Designing an antibody against ribosome-binding factor A

The target is bacterial ribosome-binding factor A: MKYRKERLSNLIAEELSKLIVRELEFDGALVTITDVGISHDADFADVKFSVIPSTKAKEVSKIFDQNAGHLQRLLIRKLSMRSIPYIRFEYDPGLEKAQKVEKILLEEGVTEEPKEE

The starting antibody Fv, numbered sequentially along each chain, is: VH: QVQLQESGPGLVEPSGTLSLTCAVSGGSIEGFIFWTWVRQTPGTGLEWIGEIDNTGETEYNPSLKSRVTISVDKSKNQFSLKLSSVIAADTAAYYCARVELFPSYSEYWGQGTLVTVSS VL: DIQMTQSPSSLSASVGDRVSITCRASQNIDNELNWYQQKPGKAPKLLINANNKLQSGVPSRVSGSGSGTDFTLTISSLQSEDFATYYCQQDDDPPYTFGQGTKVEIK

This is the structural model for those sequences.
């Protein structure tokens, strides 16, 4: 069911991203869903998110924890599903790590122009 | 308690279009769903034809992809199979199925319907 | 396409016998293997999902084992209702292909 689980993960990521923009305020932080994974037993949908500035990651994590049940209920209704895997949020430091690598490259004089905007 | 029932013409002329409908009734199981068609012959056995998910995205067996369309009519609680340009080898029992990934993996099958391609 | 090969094509057995049916995938499919039972004039009935997860209402004498490319369905003590044709199916990568079937007949 690897292919079928991937389709579900993509659907959750897309619709959850829309709900988060509509339903939550992050007070000067840009929050993006970066990945959704369905656990092996399908009990959980593990939702990874990035935060800009990364210094707000802990605050944003707390907002997600406080609102996970609400978002789950809205997502169930929006998808016309009786149930979905239990949503749990995890901070994704990948953007923070990528920015650190780019900064090191710029300071060493090894740079490429960004390929995309 | 979910029940599926295939319907459609049992006889189709060569080069015509095989068209079947699967009516879904019973309890409301509304997980993430794949609406599936499978066929069976004594010669080729069971063959997965394709599926459509809750979002309308489809996946078809490459052997049939150029001739097959699966669609859903949510207002009628039905999904359908169309197979164009049929040949004698398309004579089979056709089954519809509802595949649900969660809360636990489950499948609900129709009883099957025989479609004969003959002049 | 992933080919699924079942062995044997048929077998004869008596009530109370232990029977085993093997299924081999042409490539690694992890545990993405389903087992079905089919009786004449009926649709296939799912017995096992993900190699070893019994469906509701399936008796515990039915079990699945293996992983990767080699899988086995075992019925530990055959009952009269177990005489049927059995199919494996992979659902790892589409098209979701079936084995050719194994007919279990009364001796």
């Amino acid at each position: 069911m690897k292919y079928r689980k991937e389709r579900l993960s993509n659907l959750i990521a897309e619709e959850l991203s829309k709900l988060i923009v509509r339903e939550l305020e992050f007070d000067g932080a840009l929050v993006t869903i970066t990945d959704v994974g369905i656990s092996h037993d399908a009990d959980f949908a593990d939702v990874k998110f990035s935060v800009i500035p990364s210094t707000k990651a802990k605050e944003v994590s707390k907002i997600f924890d406080q609102n996970a049940g609400h978002l789950q209920r809205l997502l169930i209704r929006k998808l016309s599903m009786r149930s979905i895997p239990y949503i749990r949020f995890e901070y994704d430091p990948g953007l923070e790590k990528a920015q650190k690598v780019e900064k090191i490259l710029l300071e060493e004089g090894v740079t490429e122009e960004p390929k995309e905007e | 308690q979910v029940q599926l029932q295939e319907s459609g013409p049992g006889l189709v002329e060569p080069s015509g279009t095989l068209s079947l409908t699967c009516a879904v009734s019973g309890g409301s199981i509304e997980g993430f769903i794949f609406w599936t068609w499978v066929r069976q012959t004594p010669g080729t056995g069971l063959e997965w034809i394709g599926e459509i998910d809750n979002t309308g995205e489809t996946e078809y067996n490459p052997s049939l992809k150029s001739r097959v369309t699966i669609s859903v009519d949510k207002s009628k609680n039905q999904f359908s199979l169309k197979l164009s340009s049929v040949i004698a080898a398309d004579t089979a029992a056709y089954y519809c199925a509802r595949v649900e990934l969660f809360p636990s993996y489950s499948e609900y099958w129709g009883q099957g319907t025989l479609v004969t391609v003959s002049s | 396409d992933i080919q699924m090969t079942q062995s044997p094509s048929s077998l004869s057995a008596s009530v109370g016998d232990r029977v085993s049916i093997t299924c081999r995938a042409s490539q690694n499919i992890d545990n993405e293997l389903n087992w079905y039972q089919q009786k004449p004039g009926k649709a296939p009935k799912l017995l096992i999902n993900a190699n070893n997860k019994l469906q509701s209402g399936v008796p515990s004498r039915v079990s699945g084992s293996g992983s990767g490319t080699d899988f086995t369905l075992t019925i530990s003590s055959l009952q009269s209702e177990d005489f049927a044709t059995y199919y494996c199916q992979q659902d790892d990568d589409p098209p979701y292909t079936f084995g050719q079937g194994t007919k279990v007949e009364i001796k």

Every structure and outcome here is a computed prediction, with no binding measured experimentally.

What happens with heavy-chain Glu57Tyr and light-chain Asp91Tyr and Tyr96Phe? The original residues touch the target's Arg7, Met1 and Arg4, respectively, the first two through backbone hydrogen bonds. The modelled interaction is essentially unchanged, so the starting design remains the current lead. All three new rings lie against those same partners, and Phe96 also reaches Tyr3. Added packing may offset the lost polar bonds.

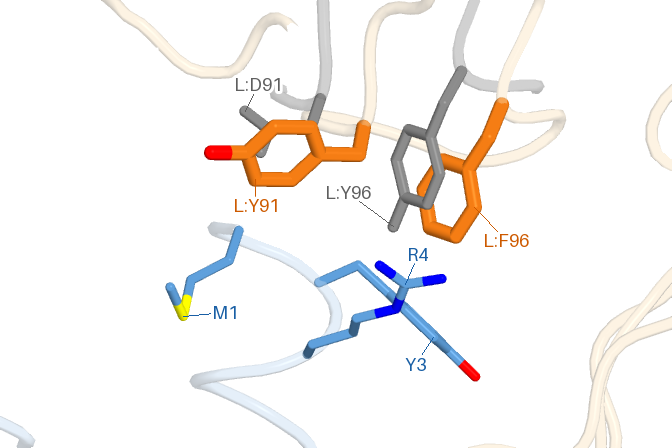
Light-chain Asp91Tyr and Tyr96Phe with target Met1, Tyr3 and Arg4; old side chains are gray, new ones orange and target residues blue. Dashes in these pictures mark polar contacts in a single prediction; the text follows the consensus of the predictions, so the two can differ.

What about heavy-chain Asp53Thr and Glu59Phe with light-chain Asp92Asn? The aspartates form salt bridges to the target's Arg7 and Lys2, respectively, while Glu59 hydrogen-bonds to its Tyr3. The result is level by the score, and the lead stays. Both bridges disappear, while Phe59 rests on Tyr3, suggesting that neither bridge is indispensable here.

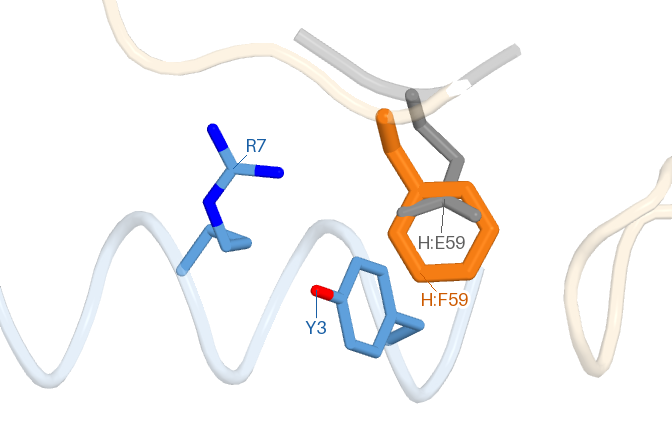
Heavy-chain Glu59Phe with target Tyr3 and Arg7.

How does the design respond to heavy-chain Phe34Tyr, Glu59Val and Leu101Trp? Phe34 sits against the target's Arg4 and Arg7, Glu59 against Tyr3, and Leu101 against Met1 and Arg4. Again the modelled interaction holds steady, and nothing is kept. Tyr34 and Val59 preserve the packing, while Trp101 trades Arg4 for Lys5 and Leu8. Position 101 apparently has room for a larger hydrophobic group.

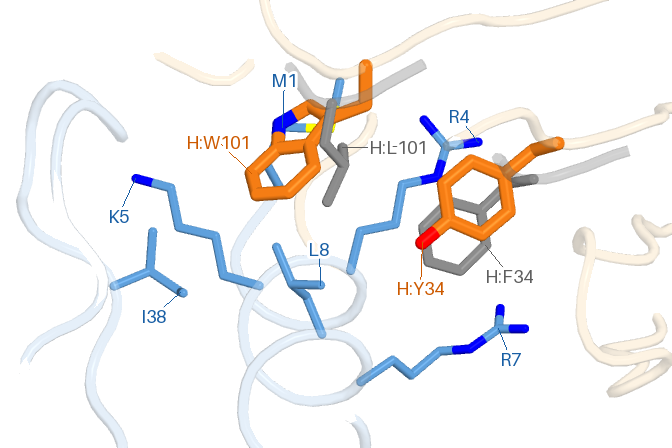
Heavy-chain Leu101Trp and Phe34Tyr with target Met1, Arg4, Lys5, Arg7 and Leu8.

What follows from heavy-chain Ser28Arg and Asp53Asn with light-chain Glu32Arg? Ser28 has no lasting contact, Asp53 pairs with the target's Arg7, and Glu32 hydrogen-bonds to the backbone of its Met1. The score hardly moves, leaving the lead in place. Arg28 finds no partner, Arg32 leans on Met1, and Asn53 only grazes Arg7. Heavy-chain Glu59 now pairs with Arg7, perhaps compensating.

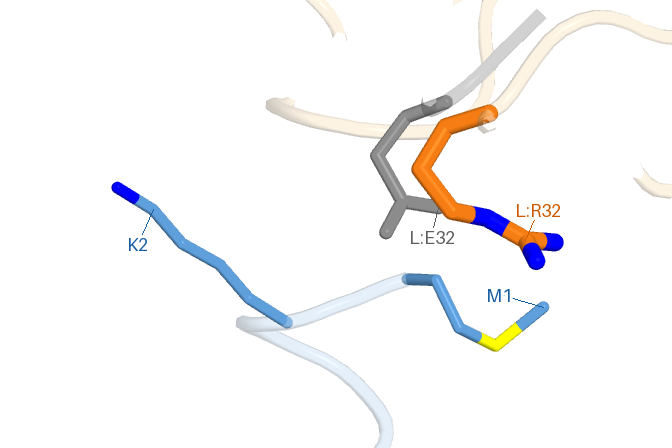
Light-chain Glu32Arg with target Met1 and Lys2.

Where do heavy-chain Phe102Val and Tyr105Arg with light-chain Tyr96Phe take us? Phe102, in CDR-H3, covers the target's Leu8, Ser83, Ile84 and Pro85; Tyr105 touches Met1, and Tyr96 touches Arg4. This step also ties by the score and is set aside. Val102 retains only Ile84 and Pro85, and Arg105 brings positive charge near Arg4. New contacts, from Phe96 to Tyr3 and light-chain Asp91 to Met1, may balance these costs.

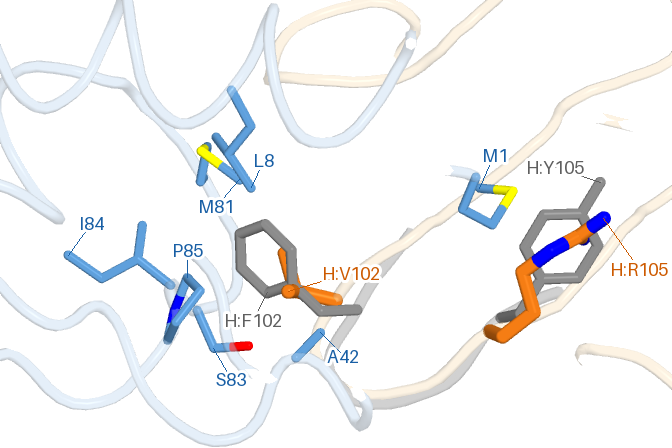
Heavy-chain Phe102Val and Tyr105Arg with target Met1, Leu8, Ser83, Ile84 and Pro85.

What comes of heavy-chain Phe32Ile and Leu101Asp with light-chain Glu32Tyr? Phe32, in CDR-H1, nestles among the target's Arg7, Leu8, Leu11 and Met81, while Leu101 and Glu32 both meet Met1. The modelled interaction gets far weaker, and the replacements are dropped. The antibody can no longer be placed reliably, so contacts cannot explain the loss. Removing a ring from a hydrophobic patch or putting charge beside methionine could each contribute.

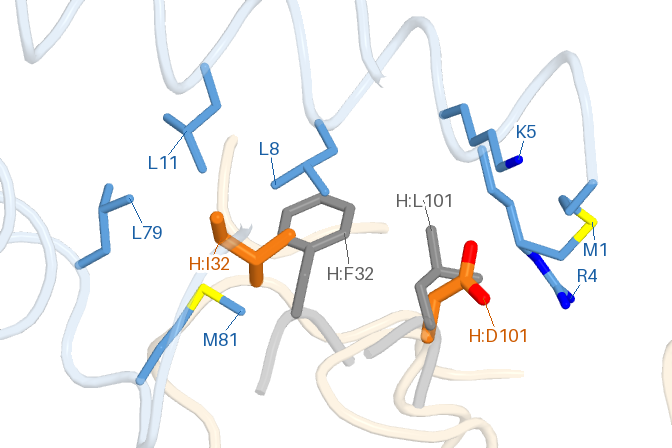
Heavy-chain Phe32Ile and Leu101Asp with target Met1, Arg4, Leu8, Leu11 and Met81.

How do heavy-chain Glu59Gln and light-chain Asp92Glu and Pro94Leu fare? Glu59 and Pro94 both touch the target's Tyr3, and Asp92, in CDR-L3, pairs with Lys2. The design is superior by the score and becomes the current lead, with all three replacements. Glu92 keeps the salt bridge and adds packing and a backbone hydrogen bond to Lys2, while Gln59 and Leu94 lie against Tyr3. Heavy-chain Tyr105 and Thr55 gain hydrogen bonds to Arg4 and Arg7, respectively, though other Arg7 contacts go. A closer fit around the target's N-terminus is a plausible cause.

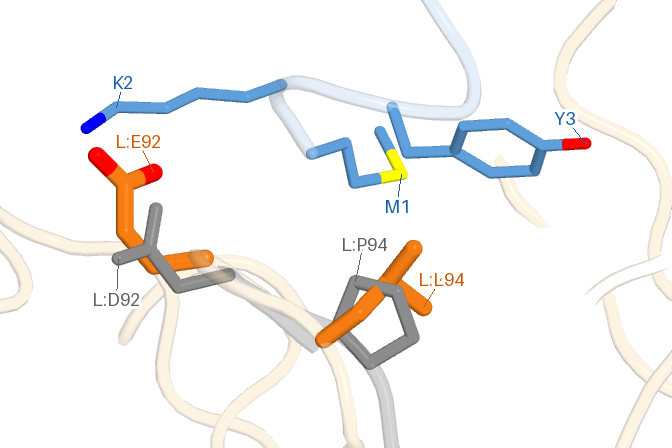
Light-chain Asp92Glu and Pro94Leu with target Met1, Lys2 and Tyr3.

What of heavy-chain Phe34Trp and Glu51His with light-chain Glu92Asn? Phe34 contacts the target's Arg4 and Arg7, Glu51 in CDR-H2 forms a salt bridge with Arg4, and Glu92 holds Lys2. The modelled interaction gets weaker, so the lead stands. Trp34 loses Arg7, His51 meets Tyr3 instead of Arg4, and Asn92 merely brushes Lys2. Removing two acids from this basic surface probably hurts, although Asn92 was tolerated earlier.

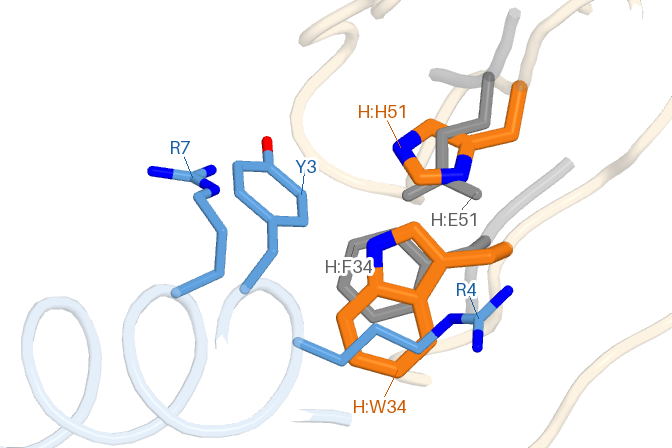
Heavy-chain Phe34Trp and Glu51His with target Tyr3, Arg4 and Arg7.

What is the effect of heavy-chain Gly31Ser with light-chain Lys53Gln and Leu94Tyr? Gly31 skims the target's Leu79, Ser80 and Met81, Lys53 skims Asp41, and Leu94 rests on Tyr3. This version is inferior by the score and is discarded. Tyr94 keeps Tyr3 and hydrogen-bonds to Arg7, while Ser31 and Gln53 contribute little contact. Heavy-chain Gln59 loses Tyr3 and Phe102 loses Leu8, but with gains elsewhere, the contacts give no clear explanation.

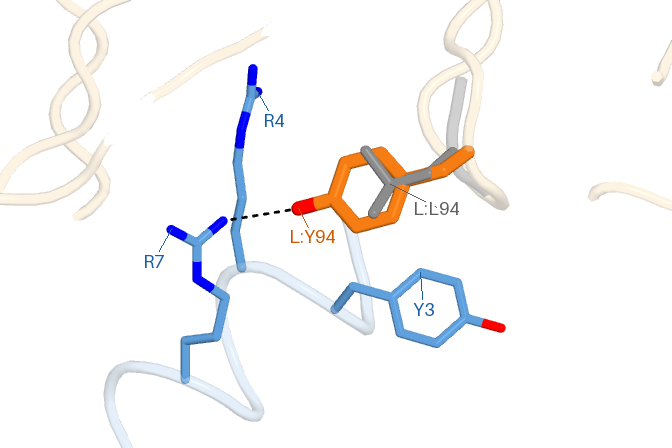
Light-chain Leu94Tyr with target Tyr3, Arg4 and Arg7.

And heavy-chain Thr55Ala and Leu101Val with light-chain Asp91Ile? Thr55 hydrogen-bonds to the target's Arg7, Leu101 touches Met1 and Arg4, and Asp91 meets Met1 backbone to backbone. The modelled interaction gets stronger, and all three replacements enter the current lead. Val101 and Ile91 both press against Met1, while Ala55 gives up the hydrogen bond. Heavy-chain Phe34 gains Tyr3 and light-chain Asp30 bonds to His40, though light-chain Glu92 loses its salt bridge. Branched hydrocarbon side chains probably suit the nonpolar methionine, but no replacement was tested alone.

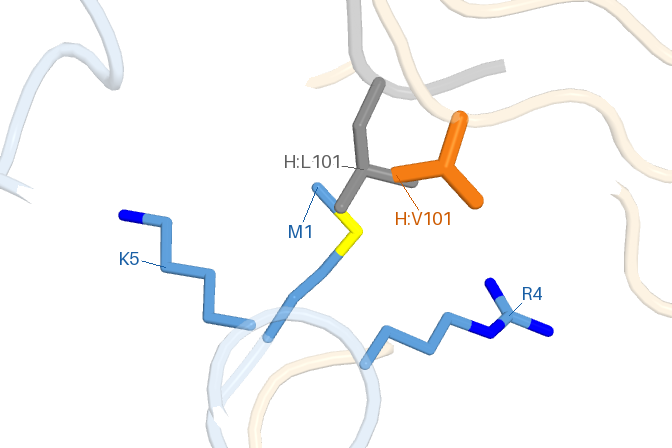
Heavy-chain Leu101Val with target Met1, Arg4 and Lys5.

How do heavy-chain Glu51Tyr and Glu57Ser with light-chain Tyr96Leu compare? Glu51 pairs with the target's Arg4, Tyr96 lies against that arginine, and Glu57 touches Arg7. By the score the result is inferior, and the lead is retained. Tyr51 and Leu96 contact Tyr3 instead, and Ser57 scarcely reaches Arg7. Light-chain Glu32 picks up Arg4, but that may not make up for two lost partners.

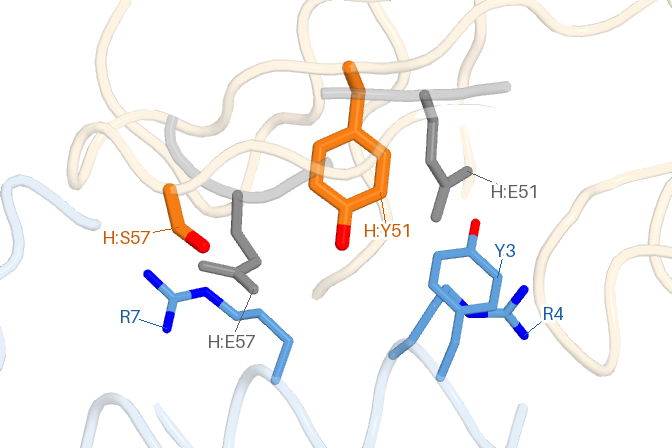
Heavy-chain Glu51Tyr and Glu57Ser with target Tyr3, Arg4 and Arg7.

What do heavy-chain Asp53Gly and Phe102Val with light-chain Ile91Arg do? Asp53 pairs with the target's Arg7, Phe102 spans Ala42, Ser83, Ile84 and Pro85, and Ile91 touches Met1. The modelled interaction becomes much weaker, and none is adopted. Gly53 loses the bridge, Val102 packs only against Met81, and Arg91 sits near the like charge of Arg4. Since Val102 and neutral residues at 53 were tolerated before, repulsion from Arg91 is a reasonable suspect, though the losses may compound.

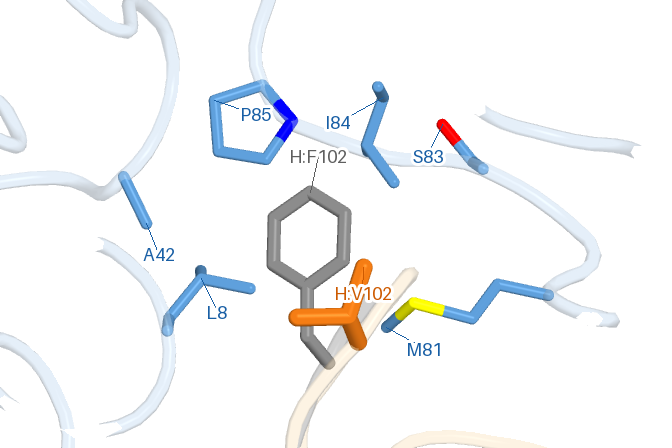
Heavy-chain Phe102Val with target Ala42, Met81, Ser83, Ile84 and Pro85.

What happens with heavy-chain Glu51Tyr, Phe102Tyr and Pro103Leu? Glu51 holds the target's Arg4, Phe102 covers the patch around Ile84, and Pro103 lightly touches Arg82 and Ser83. The design is far inferior by the score, so the lead is unchanged. No dependable binding geometry emerges. Beyond the missing acid, a hydroxyl in a nonpolar patch or a loop without its stiffening proline might be responsible.

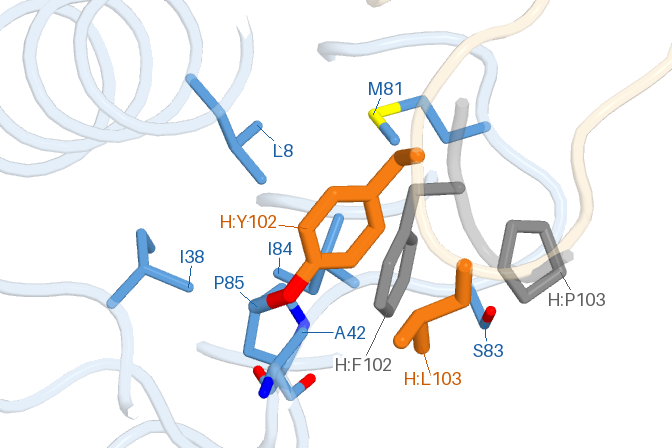
Heavy-chain Phe102Tyr and Pro103Leu with target Ala42, Ser83, Ile84 and Pro85.

What results from heavy-chain Phe34Pro and Glu100Gln with light-chain Asp30Lys? Phe34 contacts the target's Tyr3, Arg4 and Arg7, Glu100 forms a salt bridge with Arg82, and Asp30 hydrogen-bonds to His40. The modelled interaction weakens, and the replacements are left out. Pro34 keeps only Arg4, and neither Gln100 nor Lys30 has a stable partner. Lost packing and lost polar bonds probably both matter.

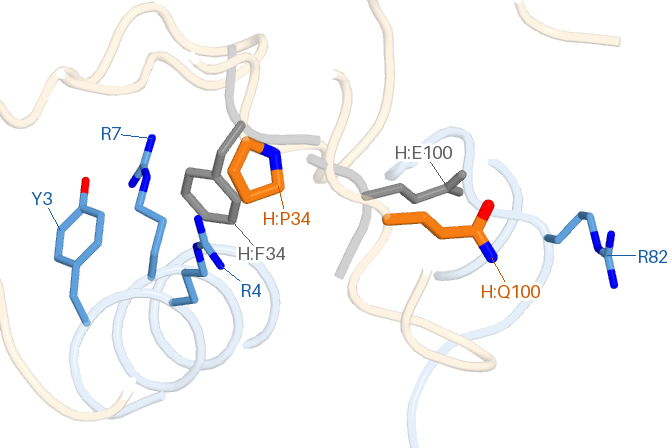
Heavy-chain Phe34Pro and Glu100Gln with target Tyr3, Arg4, Arg7 and Arg82.

The best design overall carries heavy-chain Thr55Ala, Glu59Gln and Leu101Val with light-chain Asp91Ile, Asp92Glu and Pro94Leu. It is superior to the start by the score, and its interface is predicted with moderate confidence: VH: QVQLQESGPGLVEPSGTLSLTCAVSGGSIEGFIFWTWVRQTPGTGLEWIGEIDNAGETQYNPSLKSRVTISVDKSKNQFSLKLSSVIAADTAAYYCARVEVFPSYSEYWGQGTLVTVSS VL: DIQMTQSPSSLSASVGDRVSITCRASQNIDNELNWYQQKPGKAPKLLINANNKLQSGVPSRVSGSGSGTDFTLTISSLQSEDFATYYCQQIEDLPYTFGQGTKVEIK

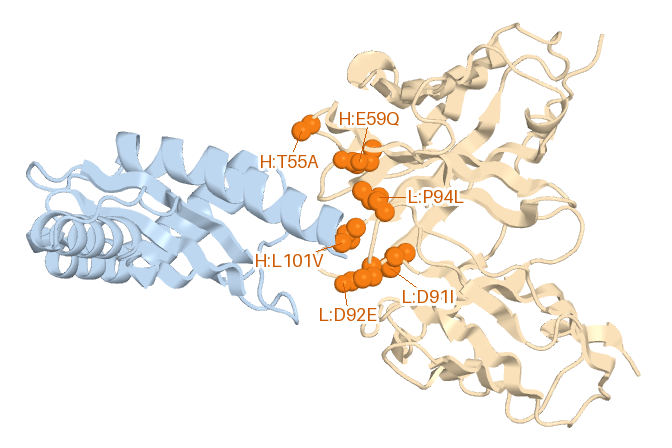
The final complex, with the target pale blue, the antibody pale orange and side chains that differ from the start as orange spheres.

So what does this target want? Because replacements came in groups, the lessons are inferences. The predictions favor hydrophobic side chains at heavy-chain 101 and light-chain 91 around the target's Met1, with light-chain Glu92 against Lys2 and Leu94 against Tyr3. They favor an acid at heavy-chain 51 for Arg4, flanked by aromatic rings at heavy-chain 34 and light-chain 96. Heavy-chain Phe32 and Phe102 cover the nonpolar patches around Leu11 and Ile84, and heavy-chain Glu100 complements Arg82, while heavy-chain 53 and 59 are more forgiving. They argue against removing heavy-chain Glu51, putting tryptophan or proline at heavy-chain 34, or placing acid at heavy-chain 101 or arginine at light-chain 91.